# Engineering a nanobody against tubulin-specific chaperone A

Tubulin-specific chaperone A belongs to the machinery that helps tubulin fold. The target here was the protein from Smittium culicis, possibly a single domain of it, and the site was a helical surface with both aliphatic and charged side chains.

Target sequence: MSSLKSLKIKSGSLSRLAKDKIVYIKESEQIKLKIDELVKNNADEWDIKKQREILEETLNMLPGCDKRIAVAHEDLSNLVVS

Starting nanobody (VHH) sequence: EVQLQESGGGLVQAGGSLRLSCAASGSTISSDNMGWYRQAPGKQREVVAVITSDGLAAYVDSVKGRFTISRDNAKNTVYLQMNSLKPEDTAVYYCNVLGVDKSSYGEWGKGTLVTVSS

The two are predicted to dock like this:
């Protein structure tokens, strides 16, 4: 496998991982705003708790994304330097 | 403490363009993920676009392809380029730092009003 082909594969992998992370961030922001609205409107406590659980699940995806991005970034950096 | 000031809003005809600015002072935002939000009269505030500290961006479906979020860390500023504006884009636009905690955004600024006439 040529160095150029390896570089293209690693760059594509990094791009996909970065897309995943930003989508989770956007979704978490949407949920945070929804929770703020529910609290301001004195919505049922069960509905608020459900939204907070969804927010927690969404945010819990981020550490894994960060680890995979860091590994992919290091792999790409090592390939370019060598 | 970061303080954010939105500007660049105004009255524009449908199909037109505007560029919003979010200038930060009191602290550097270069390491922060940032967002643009909007609130139309009588509606809840909604996310429009987000950008990470390293420049990755995402958009809500209603603005994808028409709006572009960007940042200039040297100027400590975030931008929202709005093209092909529609009357439903009429709102007060706000920027903020994406909260680390689920319940806190810090203070919202006054925002900048965008009015899109038909």
């Amino acid at each position: 496998m040529s160095s150029l082909k390896s570089l293209k594969i690693k760059s594509g992998s990094l791009s996909r991982l970065a897309k995943d992370k930003i989508v989770y961030i956007k979704e978490s922001e949407q949920i945070k705003l929804k929770i703020d609205e529910l609290v301001k409107n004195n919505a049922d406590e069960w509905d608020i708790k459900k939204q907070r659980e969804i927010l927690e699940e969404t945010l819990n995806m981020l550490p894994g994304c960060d680890k995979r991005i860091a590994v992919a970034h290091e792999d790409l950096s090592n390939l370019v330097v060598s | 403490e970061v303080q954010l000031q939105e500007s660049g809003g105004g009255l524009v005809q449908a199909g037109g363009s505007l560029r919003l600015s979010c200038a930060a002072s009191g602290s550097t935002i270069s390491s922060d993920n940032m967002g643009w939000y909007r609130q139309a009269p009588g509606k809840q505030r909604e996310v429009v676009a987000v950008i990470t500290s390293d420049g990755l961006a995402a958009y809500v479906d209603s603005v994808k392809g028409r709006f572009t979020i960007s940042r200039d860390n040297a100027k400590n500023t975030v931008y929202l380029q709005m093209n092909s504006l529609k009357p439903e884009d009429t709102a007060v636009y706000y920027c903020n730092v994406l909260g680390v905690d689920k319940s806190s955004y810090g203070e919202w600024g006054k925002g900048t009003l965008v009015t899109v006439s038909s």

Every structure and binding outcome described here was computed, and none was measured. Residues are numbered sequentially along each chain, without an antibody numbering scheme. The starting nanobody could not be placed reliably on the target.

## The three binding loops

The first mutant, Thr52Val/Tyr105Val, was predicted to perform worse against the target than the starting design. It removed a hydroxyl from CDR2 and an aromatic ring from CDR3. Neither design had a dependable pose, so no contacts could explain the decline, and both edits were dropped.

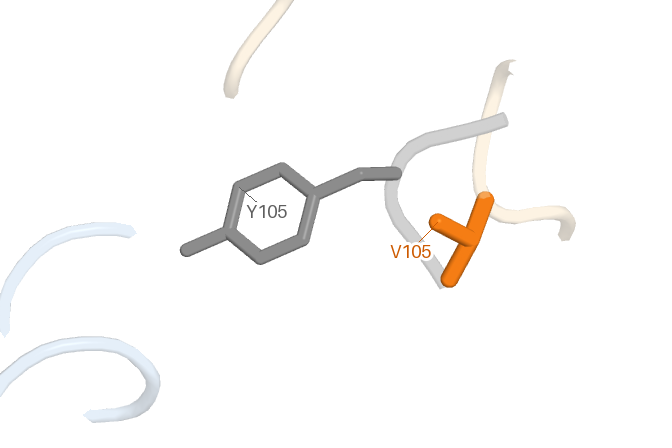
Tyr105Val, with the old binder laid onto the new pose and no target residue near enough to draw; close-ups show old side chains in gray, new ones in orange and target residues in blue. The close-ups each come from a single predicted structure, whose polar contacts are dashed; some don't hold up in repeat predictions, and the text doesn't count them.

Asn33Arg/Leu56Phe made predicted binding weaker. It placed a long, positive side chain in CDR1 and an aromatic ring in CDR2. The pose remained uncertain, and the effects of the two edits could not be separated. The starting design was retained.

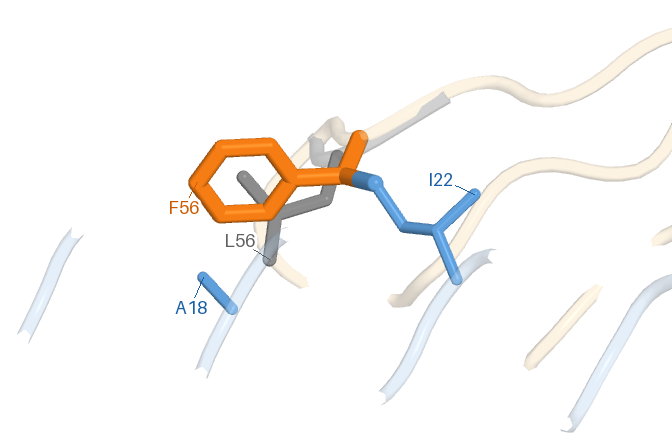
Leu56Phe with target residues Ala18 and Ile22.

In terms of predicted binding, Tyr105Phe was an improvement over the starting design. The nanobody now took up a defined pose, with this CDR3 ring lying against the target's Lys32, Leu33 and Asp36. Phenylalanine lacks only the hydroxyl of tyrosine, which may have been awkward to accommodate against leucine and the hydrocarbon stem of lysine. This mutant became the best design so far.

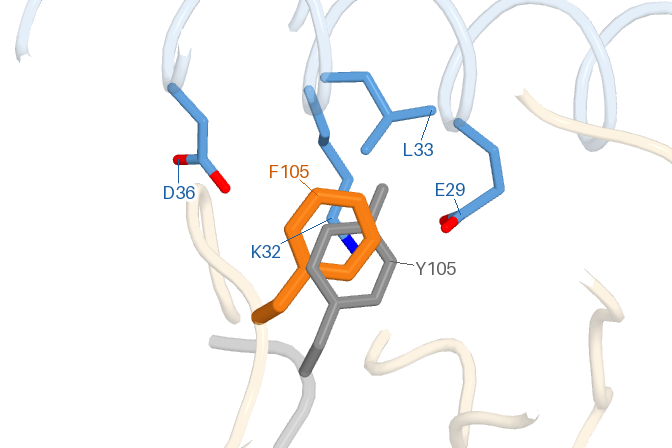
Tyr105Phe with target residues Glu29, Lys32, Leu33 and Asp36.

## Packing along the target helix

The computed effect of Ala58Thr on binding was strongly negative. In CDR2, the alanine methyl had rested against the target's Ile22 and Lys26, whereas the threonine mutant had no reliable pose. A branched, partly polar side chain probably did not fit so close to the helix, and alanine was kept.

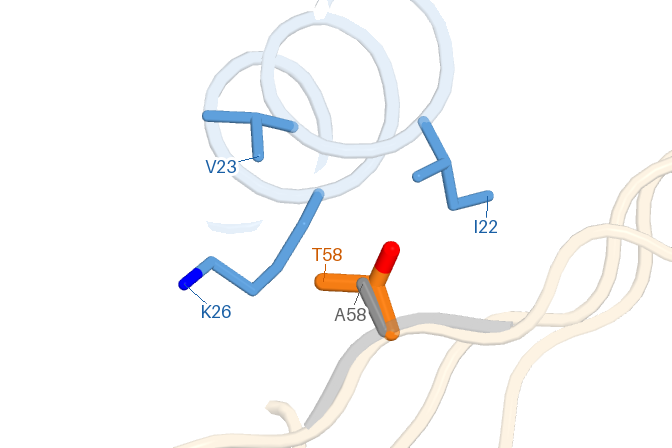
Ala58Thr, laid onto the earlier design's pose, with target residues Ile22, Val23 and Lys26.

Engineered into the best design so far, Phe105Leu was predicted to loosen binding greatly. The ring's contacts with the target's Lys32, Leu33 and Asp36 gave way to an uncertain pose. Leucine is also hydrophobic, so shape seemed to matter in this background. Phenylalanine stayed.

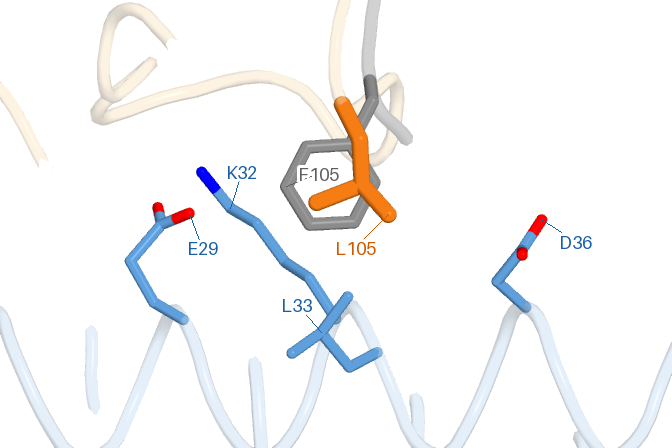
Phe105Leu with target residues Glu29, Lys32, Leu33 and Asp36.

Leu98Ile gave a much better binder in the predictions. At this CDR3 position leucine had packed against the target's Glu29, while isoleucine reached Ile25 as well. The nanobody's Tyr59 also gained a backbone hydrogen bond to target Lys26. Moving the side-chain branch closer to the backbone apparently added hydrophobic contact without adding volume. The edit was carried forward.

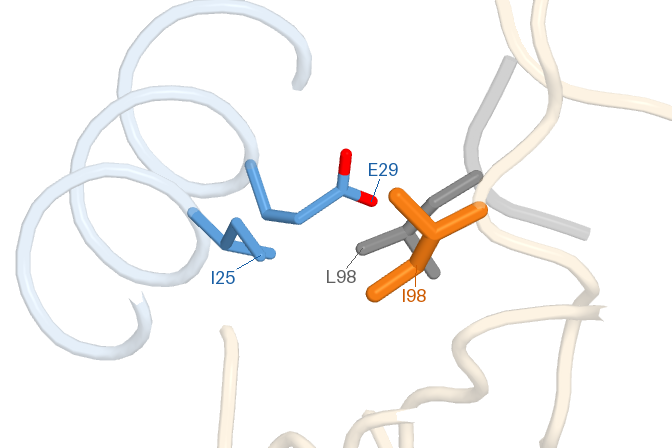
Leu98Ile with target residues Ile25 and Glu29.

## CDR2 and CDR3 side by side

The Thr52Asp/Gly99Thr mutant was predicted to outperform the best design so far. In CDR2, Thr52 had packed against target Ile22, which aspartate only grazed. In CDR3, Gly99 had made no persistent contact, but threonine formed a backbone hydrogen bond to target Lys32.

Elsewhere in CDR2, Leu56 gained contact with the target's Ile22, Ala58 with Val23, and Ala57 made a backbone hydrogen bond to Lys19. Replacing a flexible glycine may have steadied one loop while the other resettled, but neither edit was tested alone. Both were carried forward.

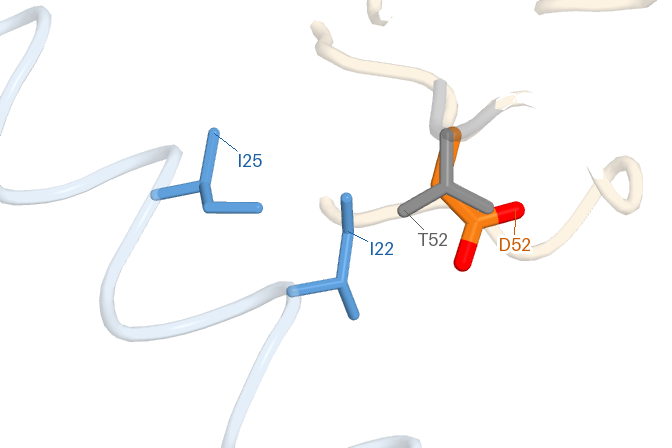
Thr52Asp with target residues Ile22 and Ile25.

Ser103Thr left predicted binding about the same. The CDR3 serine had brushed the target's Lys32 and Leu55, and threonine, with its extra methyl, packed against Leu55. The closer contact brought no clear benefit, so serine remained.

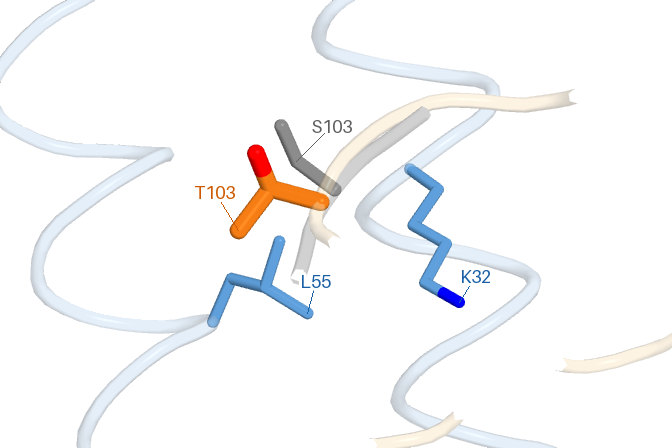
Ser103Thr with target residues Lys32 and Leu55.

For modelled binding, Ala58Leu/Ile98His was a large step backward from the best design so far. Ala58 had fitted against the target's Ile22, Val23 and Lys26, and Ile98 against Ile25 and Glu29, but the mutant could not be placed with confidence. Crowding at 58, a polar ring at 98, or both could have been responsible. The pair was discarded.

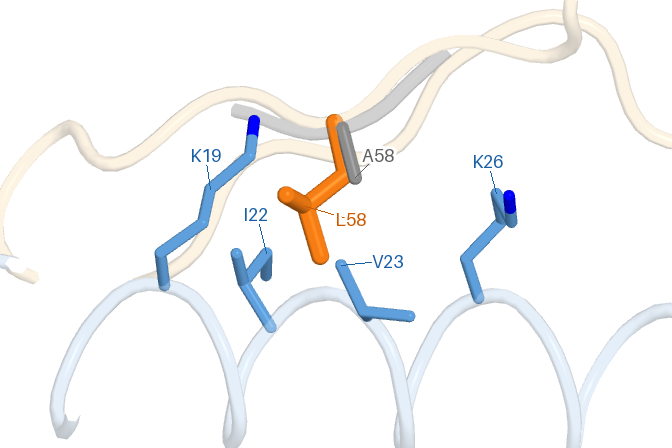
Ala58Leu, laid onto the earlier design's pose, with target residues Lys19, Ile22, Val23 and Lys26.

## The surface around target Ile25 and Lys26

The predicted effect of Ile98Phe was sharply negative. Isoleucine had contacted the target's Ile25 and Glu29, whereas the ring lay against Glu29 and Lys32. The nanobody's Phe105 also exchanged its contact with target Asp36 for one with Glu29. The bulkier residue seemed to disturb the surrounding packing, and isoleucine was retained.

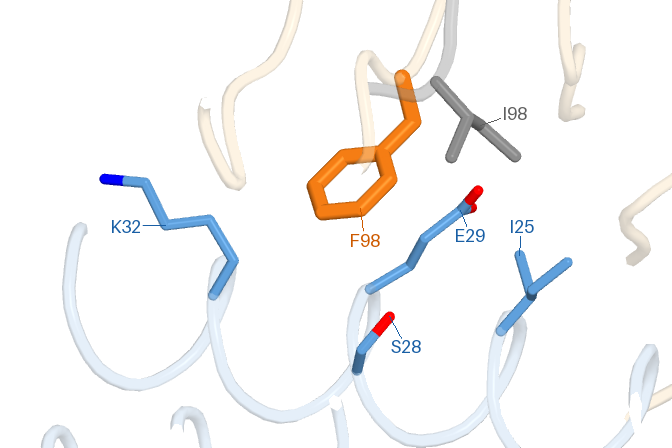
Ile98Phe with target residues Ile25, Ser28, Glu29 and Lys32.

Introduced into the best design so far, Val50Trp loosened computed binding markedly. This CDR2 valine had sat against the target's Ile22 and Lys26, and with tryptophan no dependable pose emerged. The indole was probably too large for a space that valine already occupied. The edit was dropped.

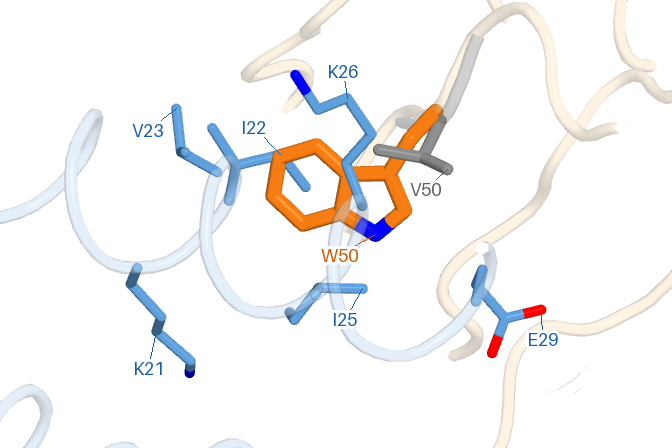
Val50Trp, laid onto the earlier design's pose, with target residues Lys21, Ile22, Val23, Ile25, Lys26 and Glu29.

Tyr59Phe brought no appreciable change in predicted binding. The CDR2 tyrosine had made a backbone hydrogen bond to target Lys26, while phenylalanine touched that residue only lightly. Neither the hydroxyl nor this bond appeared essential, although tyrosine was kept.

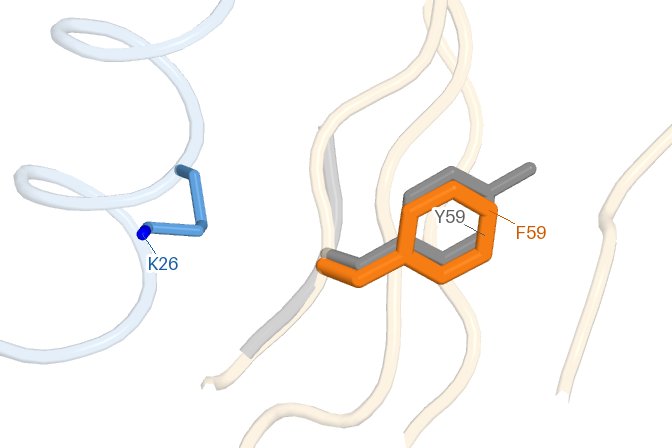
Tyr59Phe with target residue Lys26.

## CDR3 and its neighbors

Against the target, the Val100His mutant was predicted to perform on par with the best design so far. Valine had bridged the target's Ile25 and Leu62, and histidine kept only the Leu62 contact. This CDR3 position evidently tolerated a larger, more polar residue, but gained nothing from it, and valine stayed.

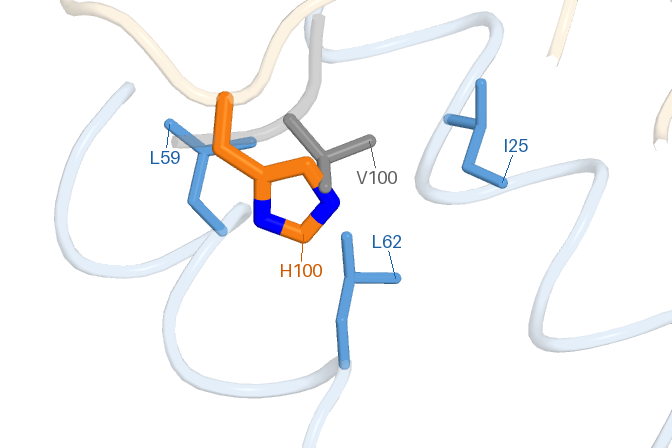
Val100His with target residues Ile25, Leu59 and Leu62.

Val100Asn/Phe105Val made little difference to modelled binding. Asn100 only skimmed the target's Leu59 and Leu62, where valine had packed on Ile25 and Leu62. Val105 kept the contacts with target Lys32 and Leu33 but lost Asp36. Meanwhile, the nanobody's Val47 gained contact with target Leu33, and its Lys102 traded a backbone hydrogen bond to target Lys32 for a salt bridge with target Glu56.

These gains may have offset the losses. Although the pair was not adopted, it showed that a ring at 105 was not required in every background.

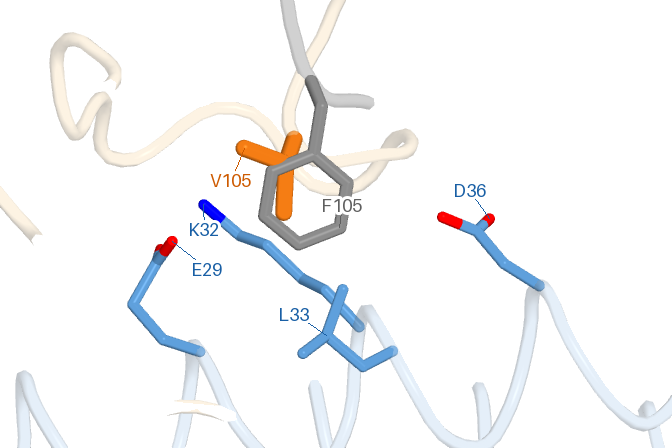
Phe105Val with target residues Glu29, Lys32, Leu33 and Asp36.

In terms of predicted binding, Ile98Leu was a step backward. Restoring leucine preserved the contact with target Glu29 but gave up Ile25, and the nanobody's Lys102 lost its backbone hydrogen bond to target Lys32. This mirrored the earlier exchange and supported the inference that isoleucine's branching suited the surface. Isoleucine remained.

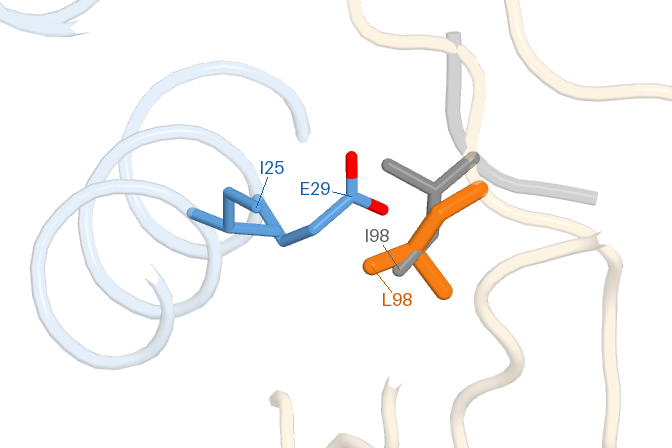
Ile98Leu with target residues Ile25 and Glu29.

The computed effect of Ala57Pro/Ile98Phe on binding was negative. Ala57 had made a backbone hydrogen bond to target Lys19, whereas proline, which restricts the backbone and has no amide hydrogen, merely grazed Ile22. Phe98 kept the target's Ile25 and Glu29 and added Leu59 and Leu62, while the nanobody's Val50 also reached Ile25.

However, the nanobody's Ala58 lost contact with target Val23, Val100 lost Leu62, and Lys102 lost its backbone bond to Lys32. Touching Ile25 was thus not enough, and the ring may again have gained contacts at its neighbors' expense. The decline was smaller than with Ile98Phe alone, so proline could not simply be blamed. Neither edit was kept.

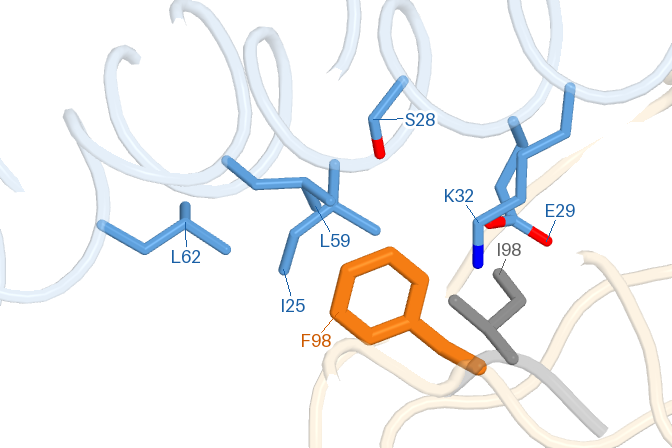
Ile98Phe with target residues Ile25, Ser28, Glu29, Lys32, Leu59 and Leu62.

Engineered into the best design so far, Asp101Phe was predicted to loosen binding severely. Neither residue at this CDR3 position made a lasting contact with the target, and the only loss was between the nanobody's Ala58 and target Val23. The contacts did not explain so large an effect, though aspartate may have helped shape the loop. It was retained.

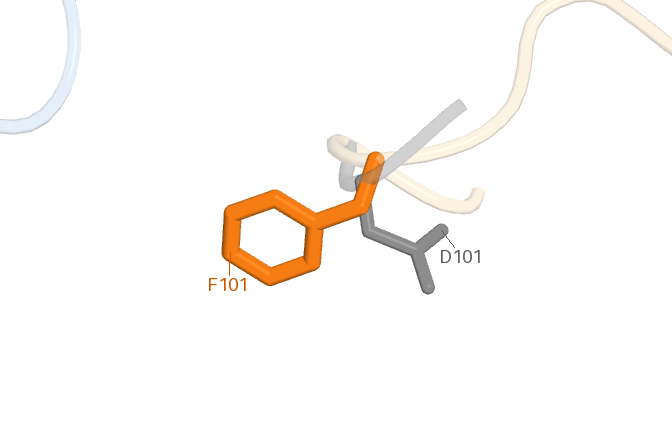
Asp101Phe, with no target residue near enough to draw.

## What the target wants from a binder

The best design overall carried Thr52Asp/Leu98Ile/Gly99Thr/Tyr105Phe. It had a confidently modelled interface and was predicted to bind far better than the starting nanobody.

Final sequence: EVQLQESGGGLVQAGGSLRLSCAASGSTISSDNMGWYRQAPGKQREVVAVIDSDGLAAYVDSVKGRFTISRDNAKNTVYLQMNSLKPEDTAVYYCNVITVDKSSFGEWGKGTLVTVSS

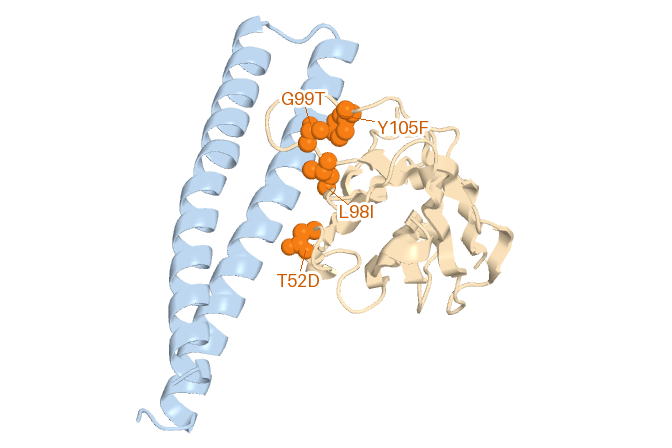
The final complex, with the target in pale blue, the binder in pale orange and side chains that differ from the start as orange spheres.

The predictions favored compact side chains where CDR2 met the helix, with Val50 and Ala58 against the target's Ile22 and Lys26. In CDR3 they favored isoleucine at 98, against target Ile25 and Glu29, and phenylalanine at 105, against Lys32, Leu33 and Asp36, although valine served at 105 when paired with Asn100. Asp52 and Thr99 were favored as a pair, accompanied by backbone hydrogen bonds to the target's Lys19 and Lys32.

The framework also took part, though its residues were never varied. The nanobody's Tyr37 hydrogen-bonded to target Glu29 and joined Arg45 and Trp108 around target Leu33, while its Val47 met target Glu29 and Gln30, and its Gln44 met target Glu37.

Nanobody positions 59, 100 and 103 tolerated the substitutions tried, without predicted gain. The models argued against tryptophan at 50, enlarging Ala58, leucine or phenylalanine at 98, tyrosine or leucine at 105, and phenylalanine in place of Asp101. Overall, they favored a close match of shape to the helix over added hydrophobic bulk.